# Substitutions in a nanobody designed against a DUF7674 family protein

The starting design was a 113-residue nanobody (VHH) modelled against a DUF7674 family protein from Cellulomonas chengniuliangii. All structures and binding outcomes described here were computed, not measured. Residues are numbered sequentially along each chain, without an antibody numbering scheme.

Target: MLVESLAQKWTKLDPILQDNLAETDGEPLPHLILSDMVRWMEAHFGTDLKMCVEVWDWLGEQYLRGDDSVKNLIAVSGIEMLPDPDEPGGAELRAILPRYLLELDPWR

Starting design: EVQLVESGGGVVQPGGSLRLSCVASRIDYILENVAWYRQTPGNQRDWLATIFNSGKTFYADSVKGRFTVSRDNAKNTVYLQMNSLRPEDTALYYCRDYSYDYWGQGTLVTVSS

Here is the predicted structure of the unmutated complex.
Amino acid sequence: MLVESLAQKWTKLDPILQDNLAETDGEPLPHLILSDMVRWMEAHFGTDLKMCVEVWDWLGEQYLRGDDSVKNLIAVSGIEMLPDPDEPGGAELRAILPRYLLELDPWR
Amino acid sequence: EVQLVESGGGVVQPGGSLRLSCVASRIDYILENVAWYRQTPGNQRDWLATIFNSGKTFYADSVKGRFTVSRDNAKNTVYLQMNSLRPEDTALYYCRDYSYDYWGQGTLVTVSS
């Protein structure tokens, strides 16, 4: 599952998965989890740029390889949940995206 | 297809300096958000620094204070100024443009006595 892989690959994201599992009695809600991971990256962009680039590179690869469910998850809860460009982190997170993910952005 | 082209690598003594340059292979491609990486044999590429179109810069802790990334938009060139070089800085140095995921083939920096 995409969000479980994210939490395993980048352990700083694991608390977001675990909090959701605790609230949902062990059933992950991937759209909520991914949108919370995006908010985490917004808050930590200044201190964790390397990790944010790695996460978005990996998400881009999953988008290209994934089925319609994976593509929809990344588009709706990843890209569409980016901060507005005038909010802290909004322009910066957009600047590290590959163009094919950036084309999903409502602000494009 | 666009490739990035790094230059300025070479052999330098510890404590020395080098300036790397990054350009696009095609004159019609304007560099956007550019990062520098380095790689030693058998290892993944390590991120070093990023400069955004806005001029904002970010650095890995391992090079902060010694390396400076900059851009000259009139020349469509991004630079990496490397000071106080150490033997552990010996690597193949790459630039990357995030937007289209363009990379160069790298320029070799060797720091040895």

The nanobody lay across a largely helical surface. Its framework W47 and CDR2 residues T50, F52 and F58 covered a mostly hydrophobic patch comprising target F45, L49, K50, E92, A95 and I96. In CDR1, N33 hydrogen-bonded to the backbone of target A95. In CDR3, Y98 contacted target V53 and I96, S99 made a main-chain hydrogen bond with target R99, and Y100 rested against that arginine. Salt bridges joined binder K56 to target E92 and binder R96 to target D57.

Each design was made from, and compared with, the best sequence so far, called the parent sequence.

## F52L/Y100D

Predicted binding was improved by F52L/Y100D. The smaller leucine kept contact with target E92 and A95 but gave up F45 and I96. Aspartate at 100 replaced aromatic packing against target R99 with a salt bridge. Charge pairing plausibly drove the gain, although neither substitution was tested alone. Both entered the parent sequence.

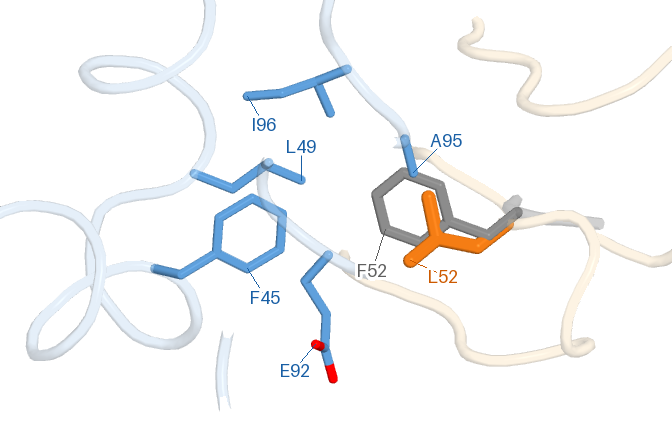
F52L (old side chain gray, new orange) is shown with target F45, L49, E92, A95 and I96 (blue). These views use one predicted model apiece and draw its polar contacts as dashes; the description keeps to bonds found in a majority of the models.

## F58R/S99M

F58R/S99M was strongly disfavored by the calculation. No reliable complex was obtained, so new contacts could not be assigned. Arginine put a charge where phenylalanine had covered hydrophobic target F45 and L49, and methionine added bulk beside the backbone bond to target R99.

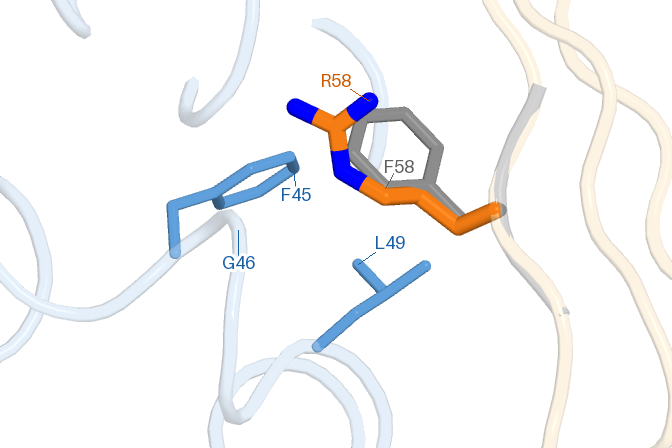
F58R is overlaid on the parent pose near target F45, G46 and L49.

## S99D/D100E

Predicted affinity was much lower for S99D/D100E, and its placement was uncertain. Aspartate at 99 may have faced backbone carbonyls to which it could not donate hydrogen bonds, while the longer glutamate may have disturbed the salt bridge to target R99.

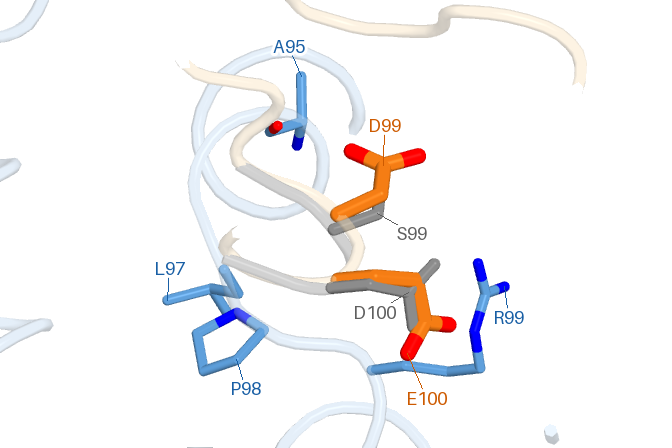
S99D/D100E is overlaid on the parent pose near target A95, L97, P98 and R99.

## Y98V/S99A

Y98V/S99A greatly reduced predicted binding and left the docking unresolved. Valine offered less reach toward target V53 and I96 than tyrosine. Alanine could in principle keep the main-chain bond to target R99, but lacked serine's hydroxyl.

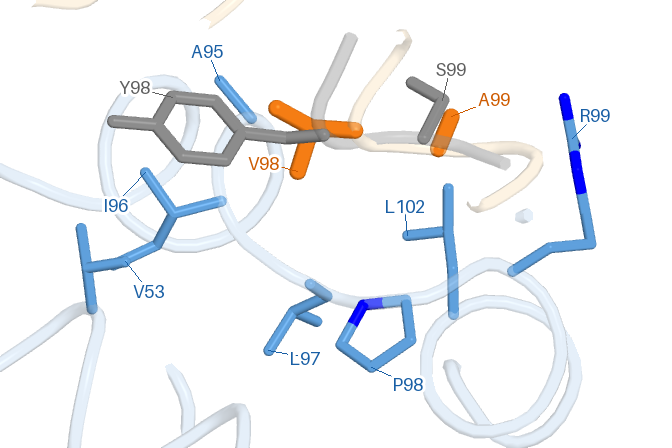
Y98V/S99A is shown with target V53, A95, I96 and R99.

## L52V/R96E

The calculation strongly disfavored L52V/R96E, finding no dependable binding mode. Valine shortened the side chain touching target E92 and A95. Probably more important, glutamate put a negative charge where arginine had paired with target D57.

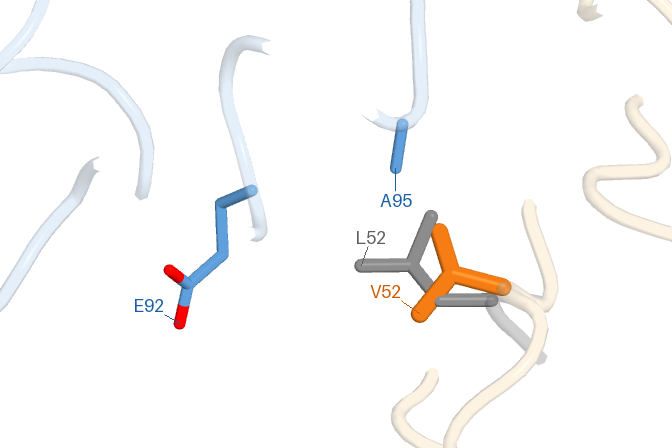
L52V is overlaid on the parent pose near target E92 and A95.

## F58W/S99N

Predicted affinity was higher with F58W/S99N. Tryptophan still covered target F45 and L49 and added a hydrogen bond to the G46 backbone. Asparagine retained the main-chain bond to target R99 and added hydrogen bonds to the backbone of A95 and L97. Its amide appeared well suited to the exposed backbone where the target helix gave way to a loop. Either substitution could have contributed, and both were carried forward.

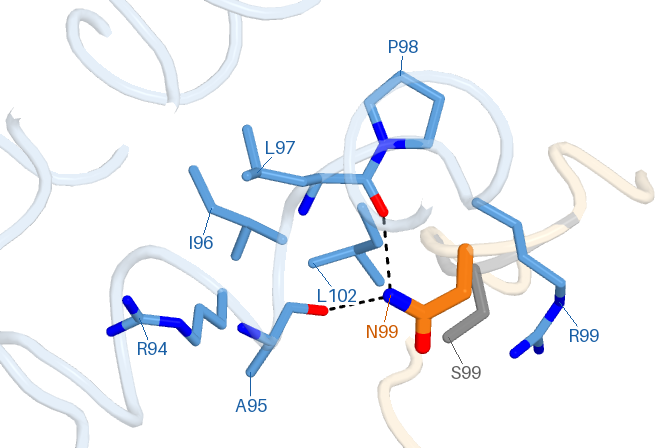
S99N is shown with target R94, A95, I96, L97, P98 and R99.

## W58H/Y98M/D100E

Predicted binding was sharply reduced by W58H/Y98M/D100E, and the model did not settle on an interface. Histidine offered less hydrophobic surface to target F45 and L49, methionine removed the ring beside V53 and I96, and glutamate lengthened the partner of R99. Their effects could not be separated.

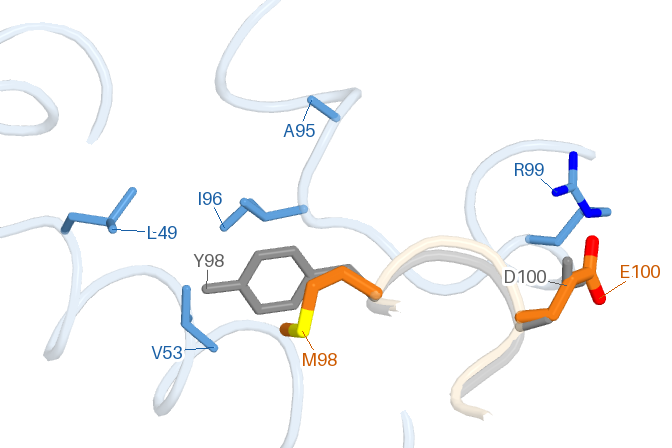
Y98M/D100E is overlaid on the parent pose near target L49, V53, I96 and R99.

## T50S/Y98I

T50S/Y98I was disfavored by the calculation. Serine, lacking threonine's methyl group, only grazed target L49, and isoleucine kept I96 but lost V53. Binder D100 gained packing against target R99, which apparently did not offset the thinner hydrophobic contact.

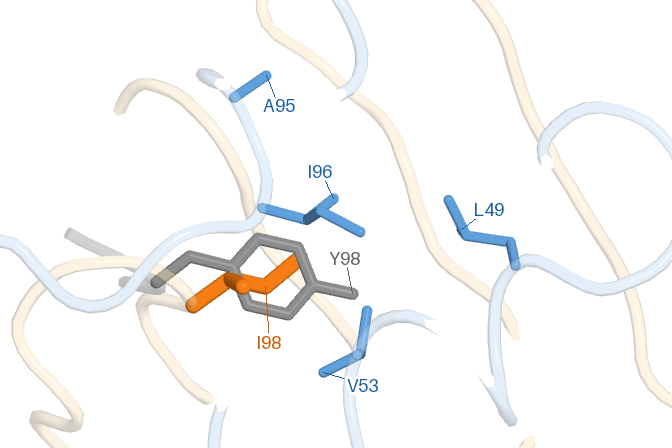
Y98I is shown with target L49, V53, A95 and I96.

## L52M/Y98H

For L52M/Y98H, predicted affinity was much lower. Methionine added target F45 to the E92 and A95 contacts, and histidine still met V53 and I96. Binder E32 gained a salt bridge with target R99, while binder W58 gained contact with target E92 but lost its G46 hydrogen bond. These changes did not readily explain so large a drop, though histidine's polarity may have suited its hydrophobic neighbors poorly.

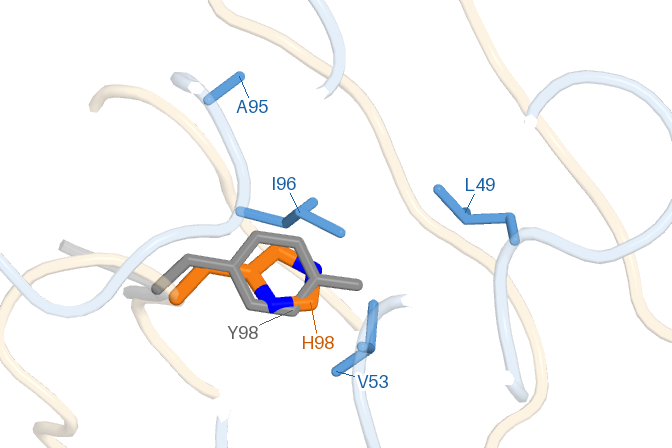
Y98H is shown with target L49, V53, A95 and I96.

## Y98K/N99S

Y98K/N99S was heavily disfavored by the calculation and could not be placed reliably. Lysine brought a charge to hydrophobic target V53 and I96. Serine restored a residue that had lacked asparagine's bonds to target A95 and L97.

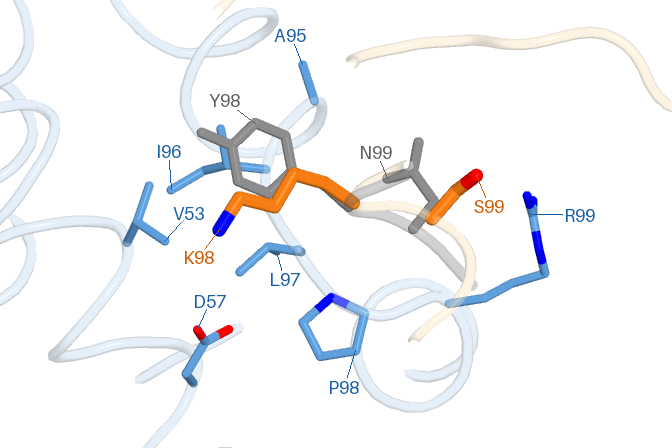
Y98K/N99S is overlaid on the parent pose near target V53, A95, I96, L97 and R99.

## Y98F/N99K

Predicted binding was much reduced with Y98F/N99K, and no trustworthy pose emerged. Phenylalanine preserved the ring beside target V53 and I96. Lysine was the likelier cause, since it replaced the hydrogen-bonding amide with a long cation near target R99.

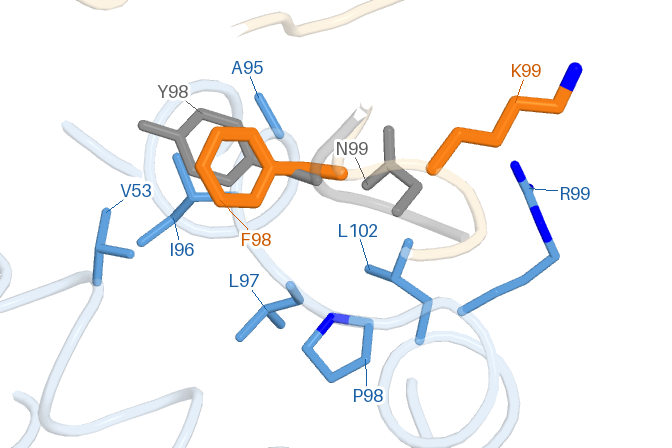
Y98F/N99K is overlaid on the parent pose near target V53, A95, I96, L97 and R99.

## E32Y/L52Y/N99T

E32Y/L52Y/N99T had far lower predicted affinity and an ill-defined interface. It removed a CDR1 acid that had lightly touched target R99, put a large polar ring beside target E92 and A95, and exchanged the amide at 99 for a branched alcohol. Any of these might have been responsible.

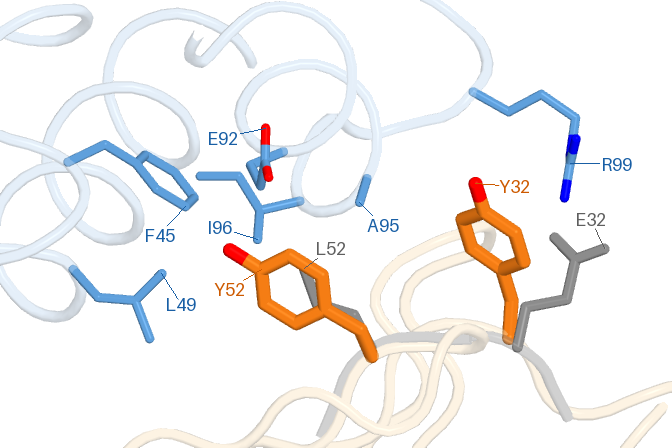
E32Y/L52Y is overlaid on the parent pose near target F45, E92, A95 and R99.

## R96E/D100Y

R96E/D100Y greatly reduced predicted binding, with no credible docking. It removed the binder's charged partners for both target D57 and R99. Tyrosine at 100 had been accommodated in the starting design, so suspicion again fell on the charge reversal at 96.

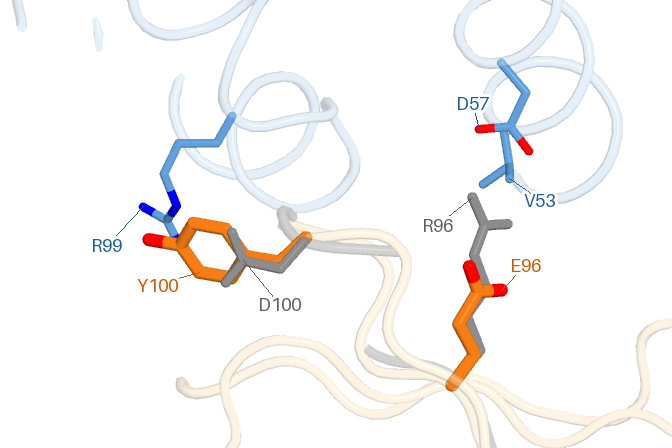
R96E/D100Y is overlaid on the parent pose near target V53, D57 and R99.

## N33T/L52F

The calculation strongly disfavored N33T/L52F and left its orientation in doubt. Phenylalanine at 52 had fitted the starting interface, which suggested that the shorter threonine could not reproduce asparagine's hydrogen bond to target A95. That substitution was not isolated, however.

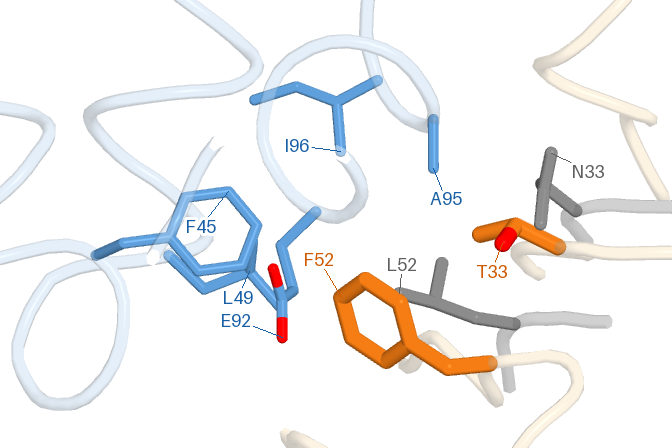
N33T/L52F is shown with target F45, L49, E92, A95 and I96.

## R96K/D100E

Predicted affinity was much lower for R96K/D100E, whose complex was poorly determined. Both charges were conserved, so pairing with target D57 or R99 may have depended on side-chain length and shape as well.

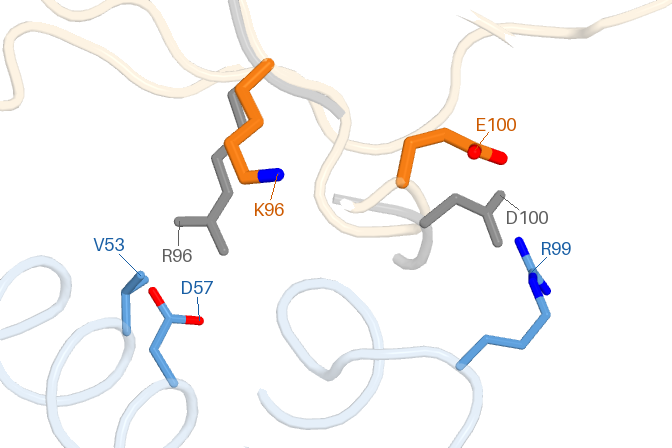
R96K/D100E is overlaid on the parent pose near target V53, D57 and R99.

## K56R/W58F/Y98L

Predicted binding was improved by K56R/W58F/Y98L. In the parent sequence, K56 made only marginal contact with target E92, whereas arginine formed a salt bridge. Phenylalanine lost the G46 hydrogen bond but lay against target F45, G46 and L49. Leucine traded tyrosine's packing for light contacts with target V53 and A95 through P98.

Elsewhere, binder L52 reached target F45 and D100 gained packing against target R99, while binder W47 lost target L49. The restored salt bridge was a plausible source of the gain, but was not tested alone. All three substitutions were retained.

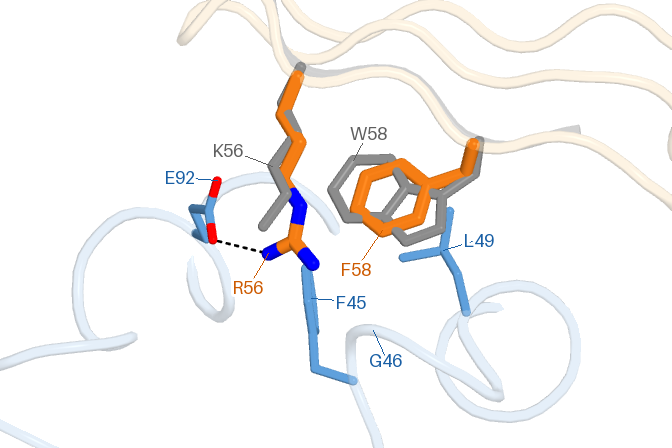
K56R/W58F is shown with target F45, G46, L49 and E92.

## N53D/F58T/D100R

N53D/F58T/D100R sharply reduced predicted binding and gave no convincing complex. Binder N53, in CDR2, had made no consistent target contact. The likelier causes were the loss of the ring over target F45, G46 and L49, and a positive charge facing target R99.

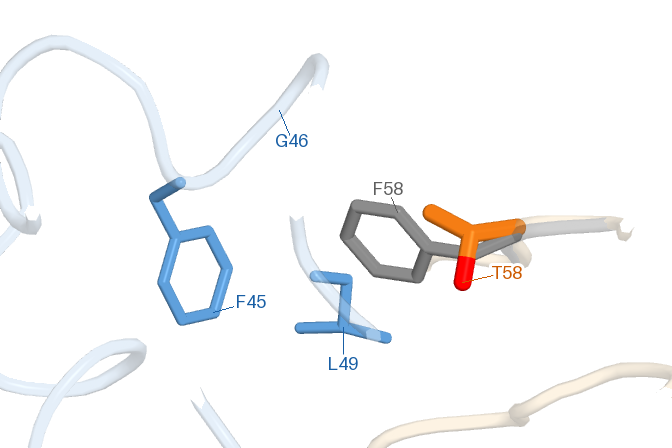
F58T is overlaid on the parent pose near target F45, G46 and L49.

## L52I/F58L

Predicted affinity was lower with L52I/F58L. Isoleucine kept target A95 but exchanged F45 for E92. Leucine at 58 touched the same target residues as phenylalanine, and binder W47 regained target L49. The contacts explained little, though poorer coverage of target F45 may have contributed.

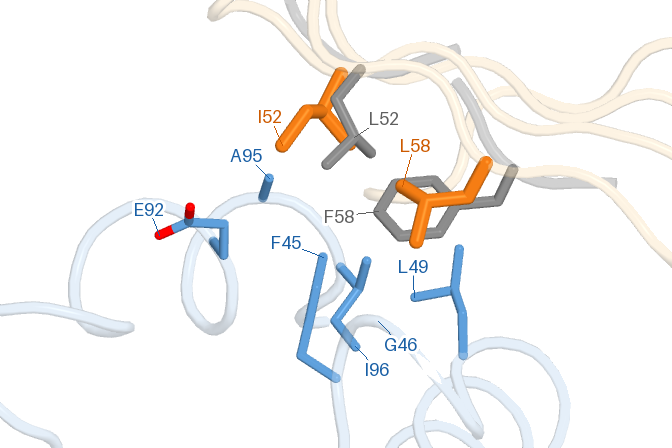
L52I/F58L is shown with target F45, G46, L49, E92, A95 and I96.

## Final design

The best design differed from the start by F52L/K56R/Y98L/S99N/Y100D, with position 58 returned to phenylalanine. Its predicted binding was greatly improved over the start, and its interface was modelled with confidence.

Final design: EVQLVESGGGVVQPGGSLRLSCVASRIDYILENVAWYRQTPGNQRDWLATILNSGRTFYADSVKGRFTVSRDNAKNTVYLQMNSLRPEDTALYYCRDLNDDYWGQGTLVTVSS

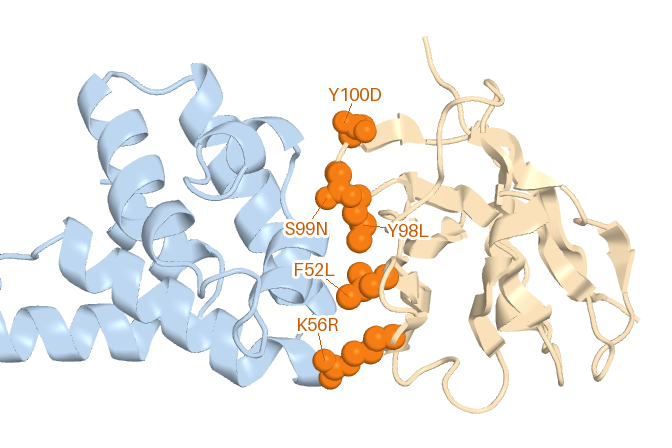
The final complex is shown with the target pale blue, the binder pale orange and side chains differing from the start as orange spheres.

## What the predictions favored

Because substitutions were always combined, preferences at single positions remained inferences. Over the patch around target F45, L49, K50 and A95, the predictions favored hydrophobic cover from binder W47, T50, L52 and phenylalanine or tryptophan at 58. Position 98 accommodated tyrosine or leucine, although leucine made only light contact.

Around that patch, they favored three salt bridges: binder R56 to target E92, binder R96 to target D57, and binder D100 to target R99. Asparagines at binder 33 and 99 supplied hydrogen bonds to the target backbone, at A95 and at A95, L97 and R99 respectively.

The calculation disfavored designs that reversed the charge at binder 96 or 100, replaced either asparagine, or put a small or charged side chain at 58 or 98. Even the conservative R96K and D100E appeared only in disfavored designs, suggesting that this target required matching geometry as well as charge.